# Designing a Minibinder Against a Bacterial JAB Domain-Containing Protein

The binder covers a helical face of a bacterial JAB domain-containing protein, together with neighboring loops. This surface mixes acidic and polar side chains with aromatic and aliphatic ones.

Target sequence: MNFRIDSDGLLKISEKALSVLQQYRQVGSRDKEAGGVLLGRYIQSSRDIVVDLVTHPMKHDIRKRYFFKKCREDHQNIVQTLWEESDGTCNYLGEWHSHPETFPSPSSHDIKEWKKVIEHTICDSDKLFFIIVGTKSIDVWVGCRTSLEIKKMIRC

Starting 67-residue minibinder: MSRREEAERAVERLVEENIEEVLRSPEARRRVWREIKRLAERYGVDAREVWRSIIDQFEGVLGARIY

Here is the predicted structure of the unmutated complex.
Amino acid sequence: MNFRIDSDGLLKISEKALSVLQQYRQVGSRDKEAGGVLLGRYIQSSRDIVVDLVTHPMKHDIRKRYFFKKCREDHQNIVQTLWEESDGTCNYLGEWHSHPETFPSPSSHDIKEWKKVIEHTICDSDKLFFIIVGTKSIDVWVGCRTSLEIKKMIRC
Amino acid sequence: MSRREEAERAVERLVEENIEEVLRSPEARRRVWREIKRLAERYGVDAREVWRSIIDQFEGVLGARIY
Repeated sequence: MNFRIDSDGLLKISEKALSVLQQYRQVGSRDKEAGGVLLGRYIQSSRDIVVDLVTHPMKHDIRKRYFFKKCREDHQNIVQTLWEESDGTCNYLGEWHSHPETFPSPSSHDIKEWKKVIEHTICDSDKLFFIIVGTKSIDVWVGCRTSLEIKKMIRC
Repeated sequence: MSRREEAERAVERLVEENIEEVLRSPEARRRVWREIKRLAERYGVDAREVWRSIIDQFEGVLGARIY
């Protein structure tokens, strides 16, 4: 599943990552909101970025029908471990969460939280990606860290 | 000092000696991580345990710190 970053680059969601995102679609009336972080690679031969995997909801995360808050420490441990194991090639790329709607847009709360992530994350990238998983959709937004602008990406 | 403590001091020196390059370069951060692994091997200790024991001094230097 591919999304356009700019004229030359794609964000590519791997089958492994996509499988986890699809697992957490809120198709049941009692399904809780899920979320996690995105991890993957910057491709040396192109401007492409691959989301190799995403973290699952973890034991200390707060999950309700319309609310998700990650336990930062638990997800940080995964980010740190994968960076070490990959010799620095597996990087934090952003975050994901689910919505119970079919084709959700980010709420004002989502936008505020994404701006906090963009502003306070310590990483080398000038862009972070945010995935919303609806019951029949997966869409991606990109945040620019220098401008704090957030834009919906075009699936291609 | 234990072998573990000796390794920790050696890793601290390694990062400090390379700090300017590490701050500017993802490639230098990856290189320094590989050097940390080689150094830990020489002391017969686990590189991740040594790095994790001192990481707070250098958090955000080698990898991402999420919000």

The binder's second and third helices and its C-terminal loop meet the target mainly along Lys70 to Gly88 and Lys116 to Asp124. Every structure and binding verdict here comes from computation, not experiment. Each mutant is compared with the parent sequence, meaning the best design up to that point.

## 1. Arg52 to Leu

Binder Arg52, in helix 3, hydrogen-bonds to target Thr81 and forms a salt bridge with Glu84. Leucine is inferior by the score, so arginine stays. The mutant has no reliable modelled pose, but the likely cost is that a hydrocarbon side chain can make neither polar interaction.

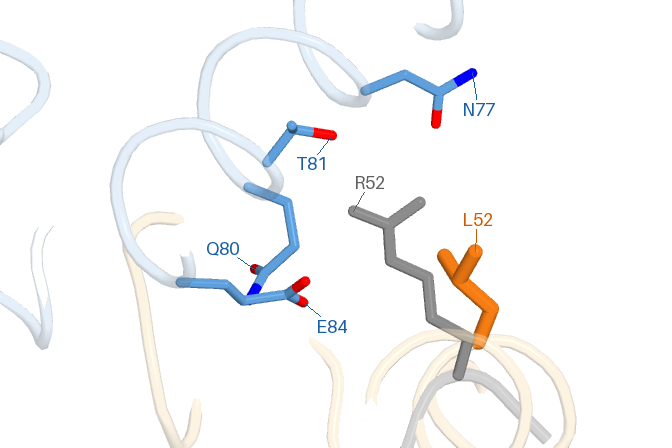
Arg52 to Leu, with the old side chain gray, the new one orange, and target Asn77, Gln80, Thr81 and Glu84 blue. In every panel, a dashed line is a polar contact in that particular model; the description keeps to bonds found in a majority of the models.

## 2. Ile66 to Val

In the binder's terminal loop, Ile66 nestles among target Lys70, Arg72, His75, Gln76, Val79 and Tyr92. The score is essentially unchanged with valine, which is not adopted. Valine retains the backbone hydrogen bond to Gln76 and contact with Gln76, Val79 and Tyr92, while binder Ala64 now meets Tyr92. The lost contacts may be minor, or offset by that gain.

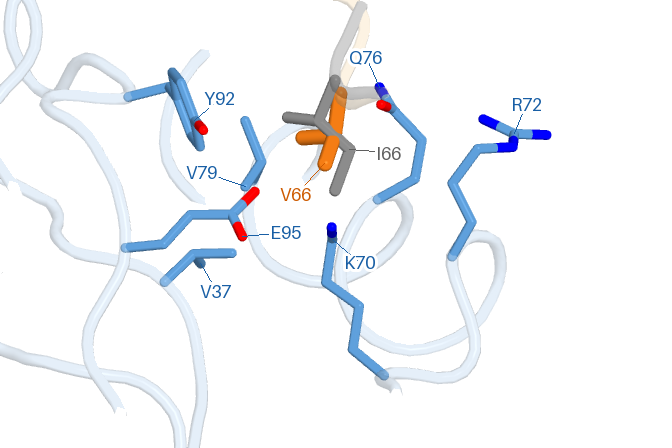
Ile66 to Val, among target residues including Arg72, Gln76, Val79 and Tyr92.

## 3. Tyr67 to Gln

The binder's last residue, Tyr67, rests against target Lys116, Val117 and His120, and its backbone hydrogen-bonds to Lys70. The calculation has no clear preference, so tyrosine remains. Glutamine loses Lys116 but adds a hydrogen bond to the His120 backbone, plausibly an even trade.

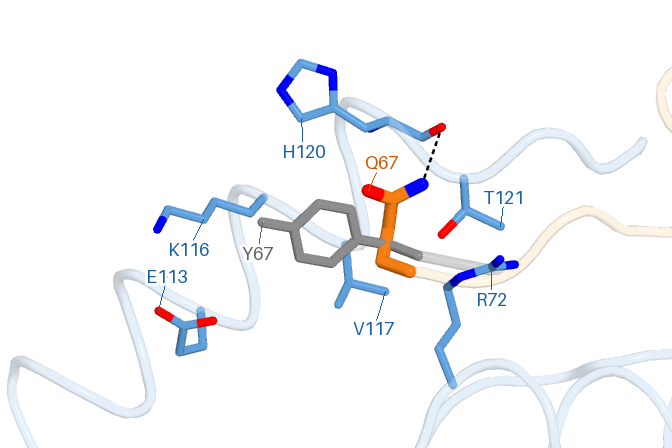
Tyr67 to Gln, near target Lys116, Val117 and His120.

## 4. Leu62 to Glu

Binder loop residue Leu62 lies against target Trp83 and hydrogen-bonds to it through the backbone. Glutamate is predicted to destabilize the complex severely and is discarded. No dependable pose emerges; a carboxylate is probably a poor replacement for nonpolar contact with the indole ring.

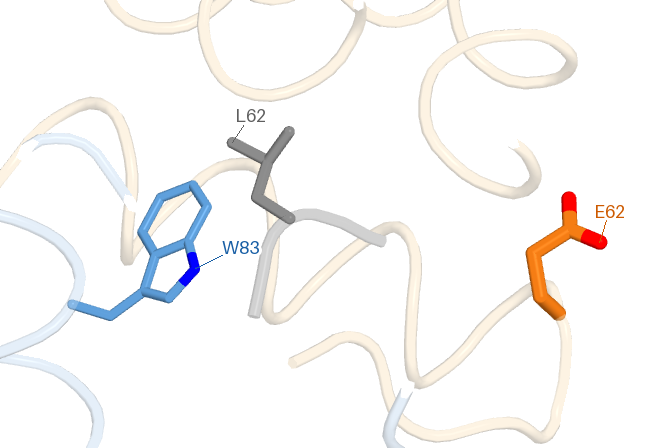
Leu62 to Glu, overlaid on the parent pose beside target Trp83.

## 5. Leu62 to Tyr

The same leucine, next to target Trp83, now becomes aromatic. Tyrosine is strongly disfavored by the calculation, and leucine stays. The mutant's placement is uncertain, but its long, rigid side chain may not fit where the branched leucine does.

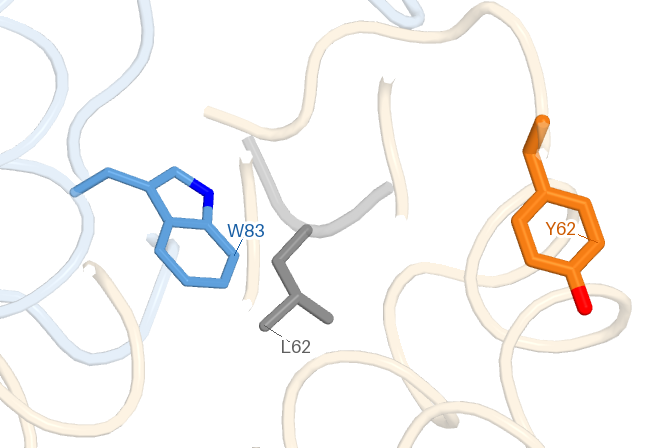
Leu62 to Tyr, superimposed on the parent pose with target Trp83.

## 6. Ala64 to Val

Ala64, in the binder's terminal loop, makes a backbone hydrogen bond to target Gln76. The valine mutant is far inferior by the score and is dropped. It cannot be placed reliably. Branching at the beta carbon might crowd the target or distort the loop's backbone.

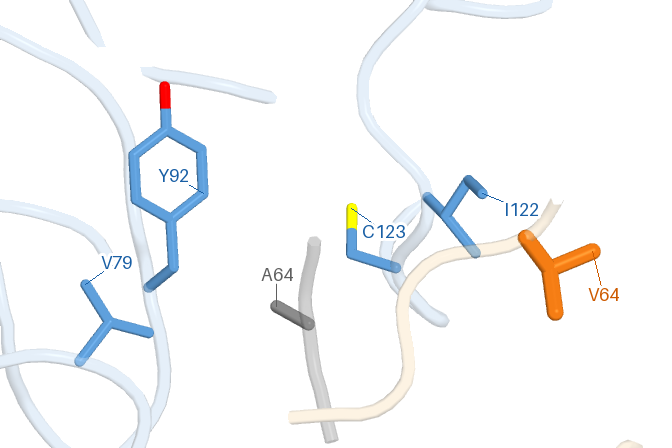
Ala64 to Val, laid onto the parent pose near target Val79, Tyr92, Ile122 and Cys123.

## 7. Trp33 to Glu

From binder helix 2, Trp33 contacts target Trp83, Glu84 and Asp87 and hydrogen-bonds to the Glu84 backbone. The calculation heavily disfavors glutamate, leaving the parent sequence unchanged. With no trustworthy pose, we can only infer that losing the broad ring is costly, perhaps more so with a negative charge beside two target acids.

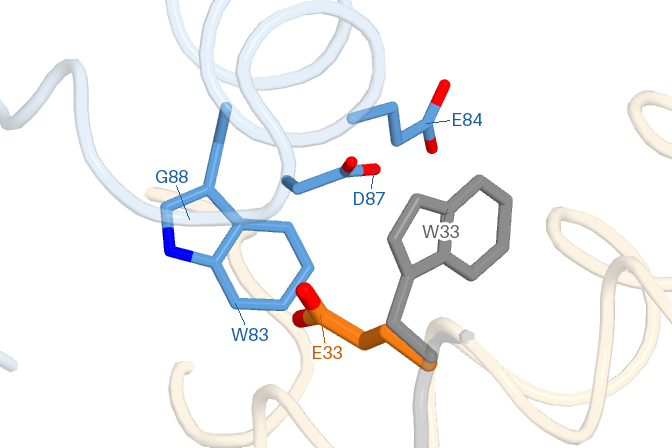
Trp33 to Glu, overlaid on the parent pose with target Trp83, Glu84, Asp87 and Gly88.

## 8. Arg29 to Gln

Binder Arg29, also in helix 2, forms a salt bridge with target Asp124. Glutamine is predicted to stabilize the complex greatly, and this mutant becomes the parent sequence.

Gln29 hydrogen-bonds to Asp124 and also leans against target Trp83. Meanwhile, the backbone hydrogen bond of binder Leu62 moves from Trp83 to target Gln80. The shorter, neutral amide seems to allow a better fit around Trp83 while still giving Asp124 a partner. A salt bridge is not automatically the best use of a position.

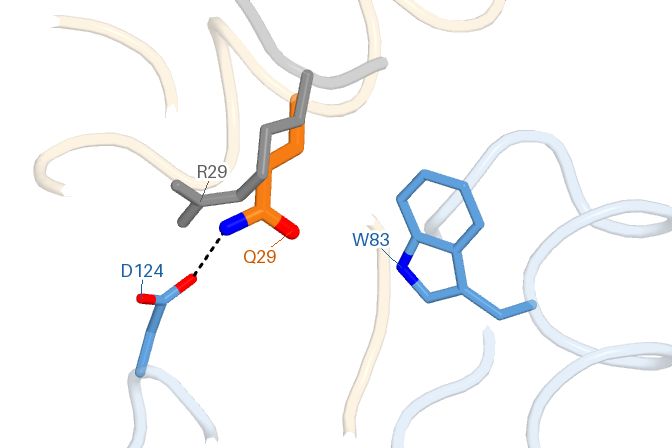
Arg29 to Gln, with target Trp83 and Asp124.

## 9. Arg4 to Met

Arg4, in binder helix 1, has no persistent contact with the target. Methionine scores about the same and is not kept. It makes no steady contact either, which may explain the tolerance, although binder Ile66 loses its packing against target Lys70.

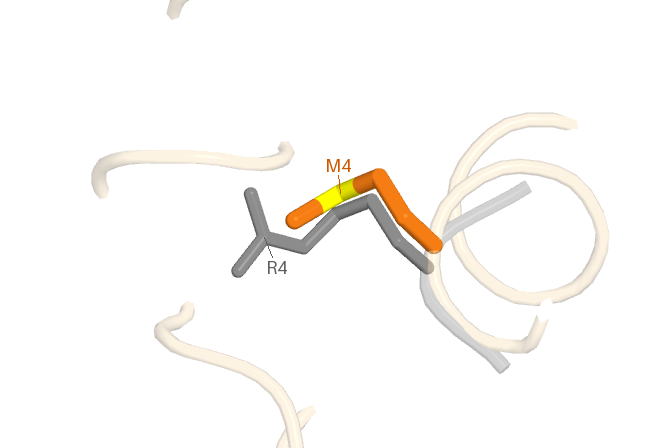
Arg4 to Met, with no target residue close enough to draw.

## 10. Arg42 to Glu

This substitution reverses the charge of binder Arg42, a helix 2 residue outside the interface. The calculation is indifferent, so arginine is retained. Glutamate also stays clear of the target, suggesting that charge here matters little.

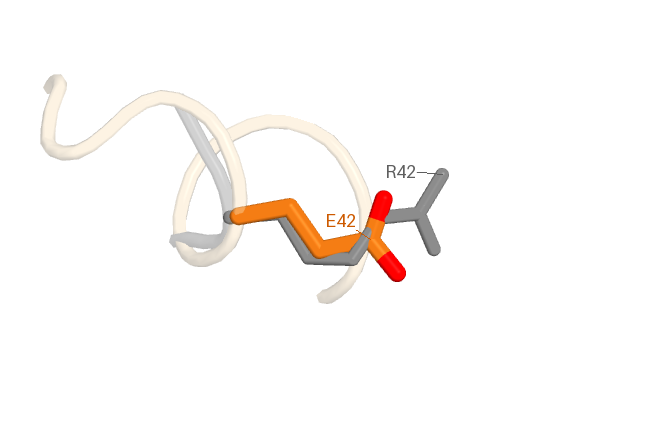
Arg42 to Glu, with no target residue in drawing range.

## 11. Trp33 to His

In the current parent sequence, binder Trp33 touches target Trp83 and Glu84 and still hydrogen-bonds to the latter's backbone. Histidine is far inferior by the score and is rejected. No convincing pose results. Taken with the glutamate mutant, this suggests that the large indole surface matters and that a smaller aromatic ring cannot replace it.

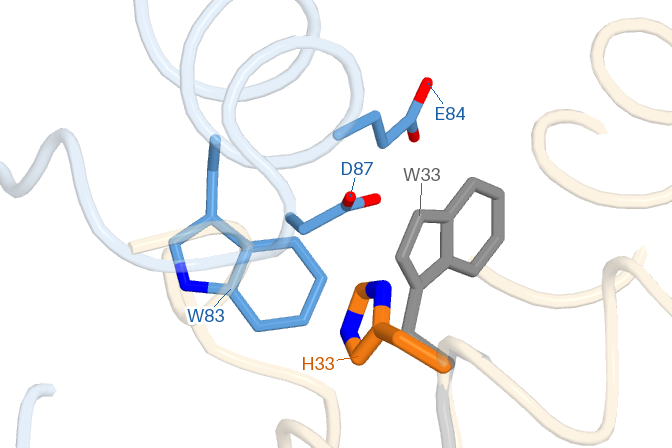
Trp33 to His, superimposed on the parent pose near target Trp83, Glu84 and Asp87.

## 12. Glu59 to Gln

Binder loop residue Glu59 only grazes target Ile122. Swapping its acid for an amide leaves predicted stability about level, and glutamate stays. Gln59 has the same marginal contact, so the charge appears dispensable in this parent sequence.

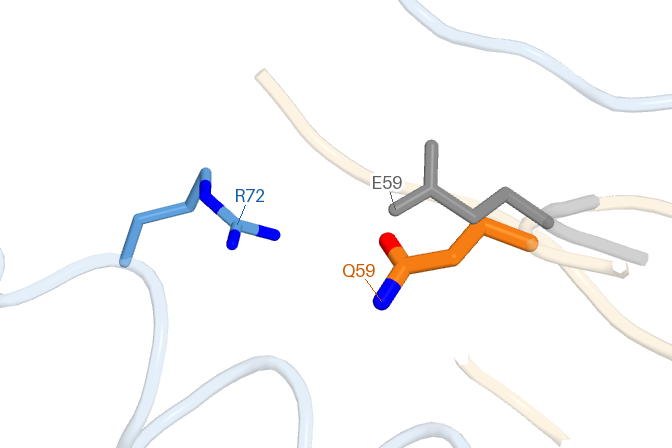
Glu59 to Gln, shown with target Arg72.

## 13. Leu62 to Met

Binder Leu62 now combines packing against target Trp83 with a backbone hydrogen bond to Gln80. Methionine is disfavored by the calculation and set aside. Both interactions persist, and binder Trp33 gains contact with target Asp87, so the contacts do not explain the loss. Across the substitutions tried here, leucine's compact, branched, nonpolar shape may be what counts.

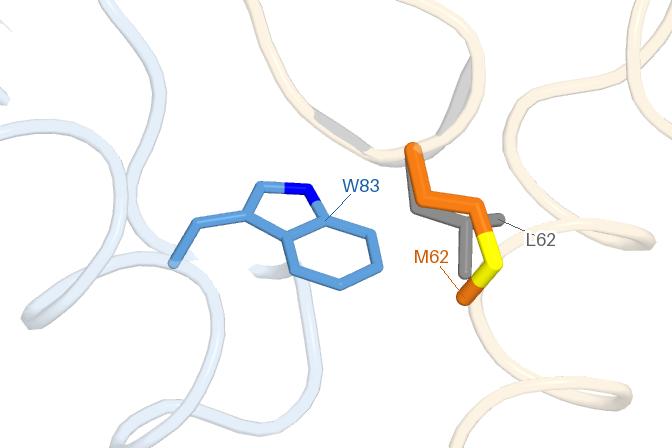
Leu62 to Met, beside target Trp83.

## 14. Arg48 to Met

Arg48, in binder helix 3, lies along target Glu84 and forms salt bridges with Glu84 and Glu85. The methionine mutant is comparable by the score and is not carried forward. It preserves only the packing against Glu84. The salt bridges may add little, perhaps because water competes for these charges.

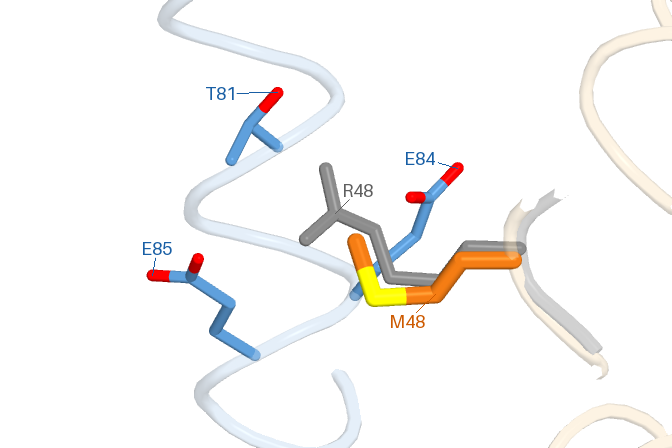
Arg48 to Met, near target Thr81, Glu84 and Glu85.

## 15. Gln57 to Lys

Binder Gln57, in helix 3, makes no lasting target contact. Lysine is favored by the calculation and joins Gln29 in the parent sequence. It has no steady partner either, so contacts offer no explanation. Longer-range attraction to the acidic surface or an effect on the binder's own helix is possible.

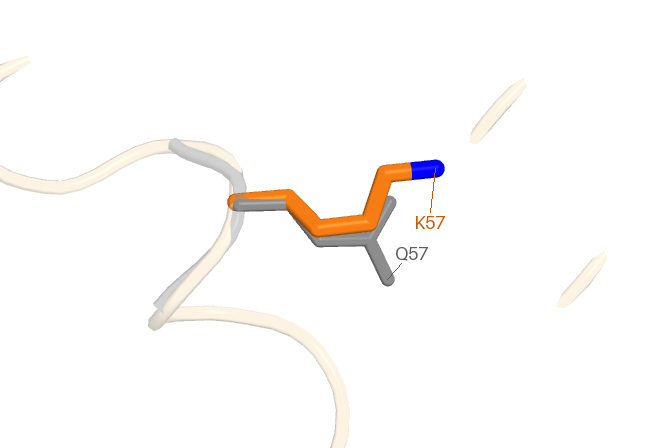
Gln57 to Lys, with no target residue near enough to show.

## 16. Val22 to Ala

Val22, in binder helix 1, just brushes target Asp124. The alanine mutant is superior by the score and is kept. Ala22 remains peripheral, but binder Trp51 gains packing against target Glu84, and binder Arg52 adds a hydrogen bond to target Asn77. A smaller, helix-friendly residue may let the helices settle differently against the target.

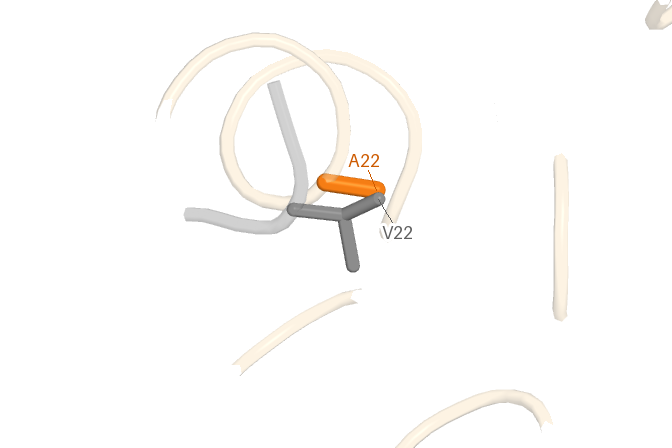
Val22 to Ala, with no target residue close enough to appear.

## The resulting design

The best design combines Val22 to Ala, Arg29 to Gln and Gln57 to Lys. It is far superior to the start by the score, and its interface is predicted with confidence.

Final sequence: MSRREEAERAVERLVEENIEEALRSPEAQRRVWREIKRLAERYGVDAREVWRSIIDKFEGVLGARIY

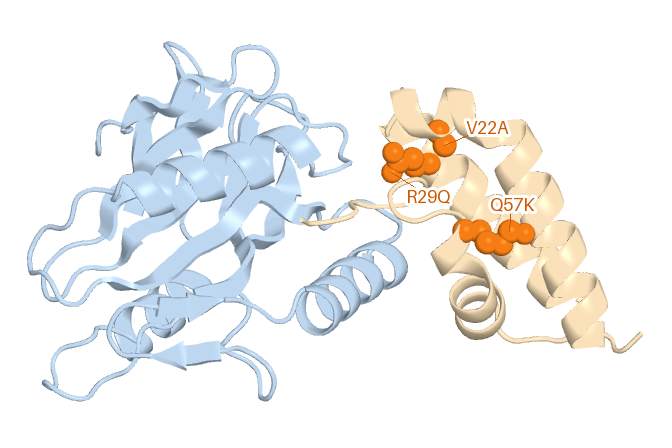
The whole final complex, with the target pale blue, the binder pale orange, and the side chains of Ala22, Gln29 and Lys57 as orange spheres.

## What this target wants from a binder

The predictions favor a close fit around target Trp83, supplied by a neutral amide at binder position 29, a full indole at 33 and a branched leucine at 62. Gln29 also reaches target Asp124. At position 52 they prefer arginine, whose polar tip engages target Asn77, Thr81 and Glu84.

The binder's terminal loop makes backbone hydrogen bonds to target Lys70, Gln76, Gln80 and Ile122. Here a small alanine is favored at 64, while valine at 66 and glutamine at 67 are each tolerated. Outside the main contacts, alanine at 22 and lysine at 57 help, probably indirectly.

The calculations argue against glutamate or histidine at 33, leucine at 52, valine at 64, and glutamate, tyrosine or even methionine at 62. They also favor judging salt bridges individually: those of binder Arg48 appear expendable, and the one at position 29 is better exchanged for a hydrogen bond plus packing.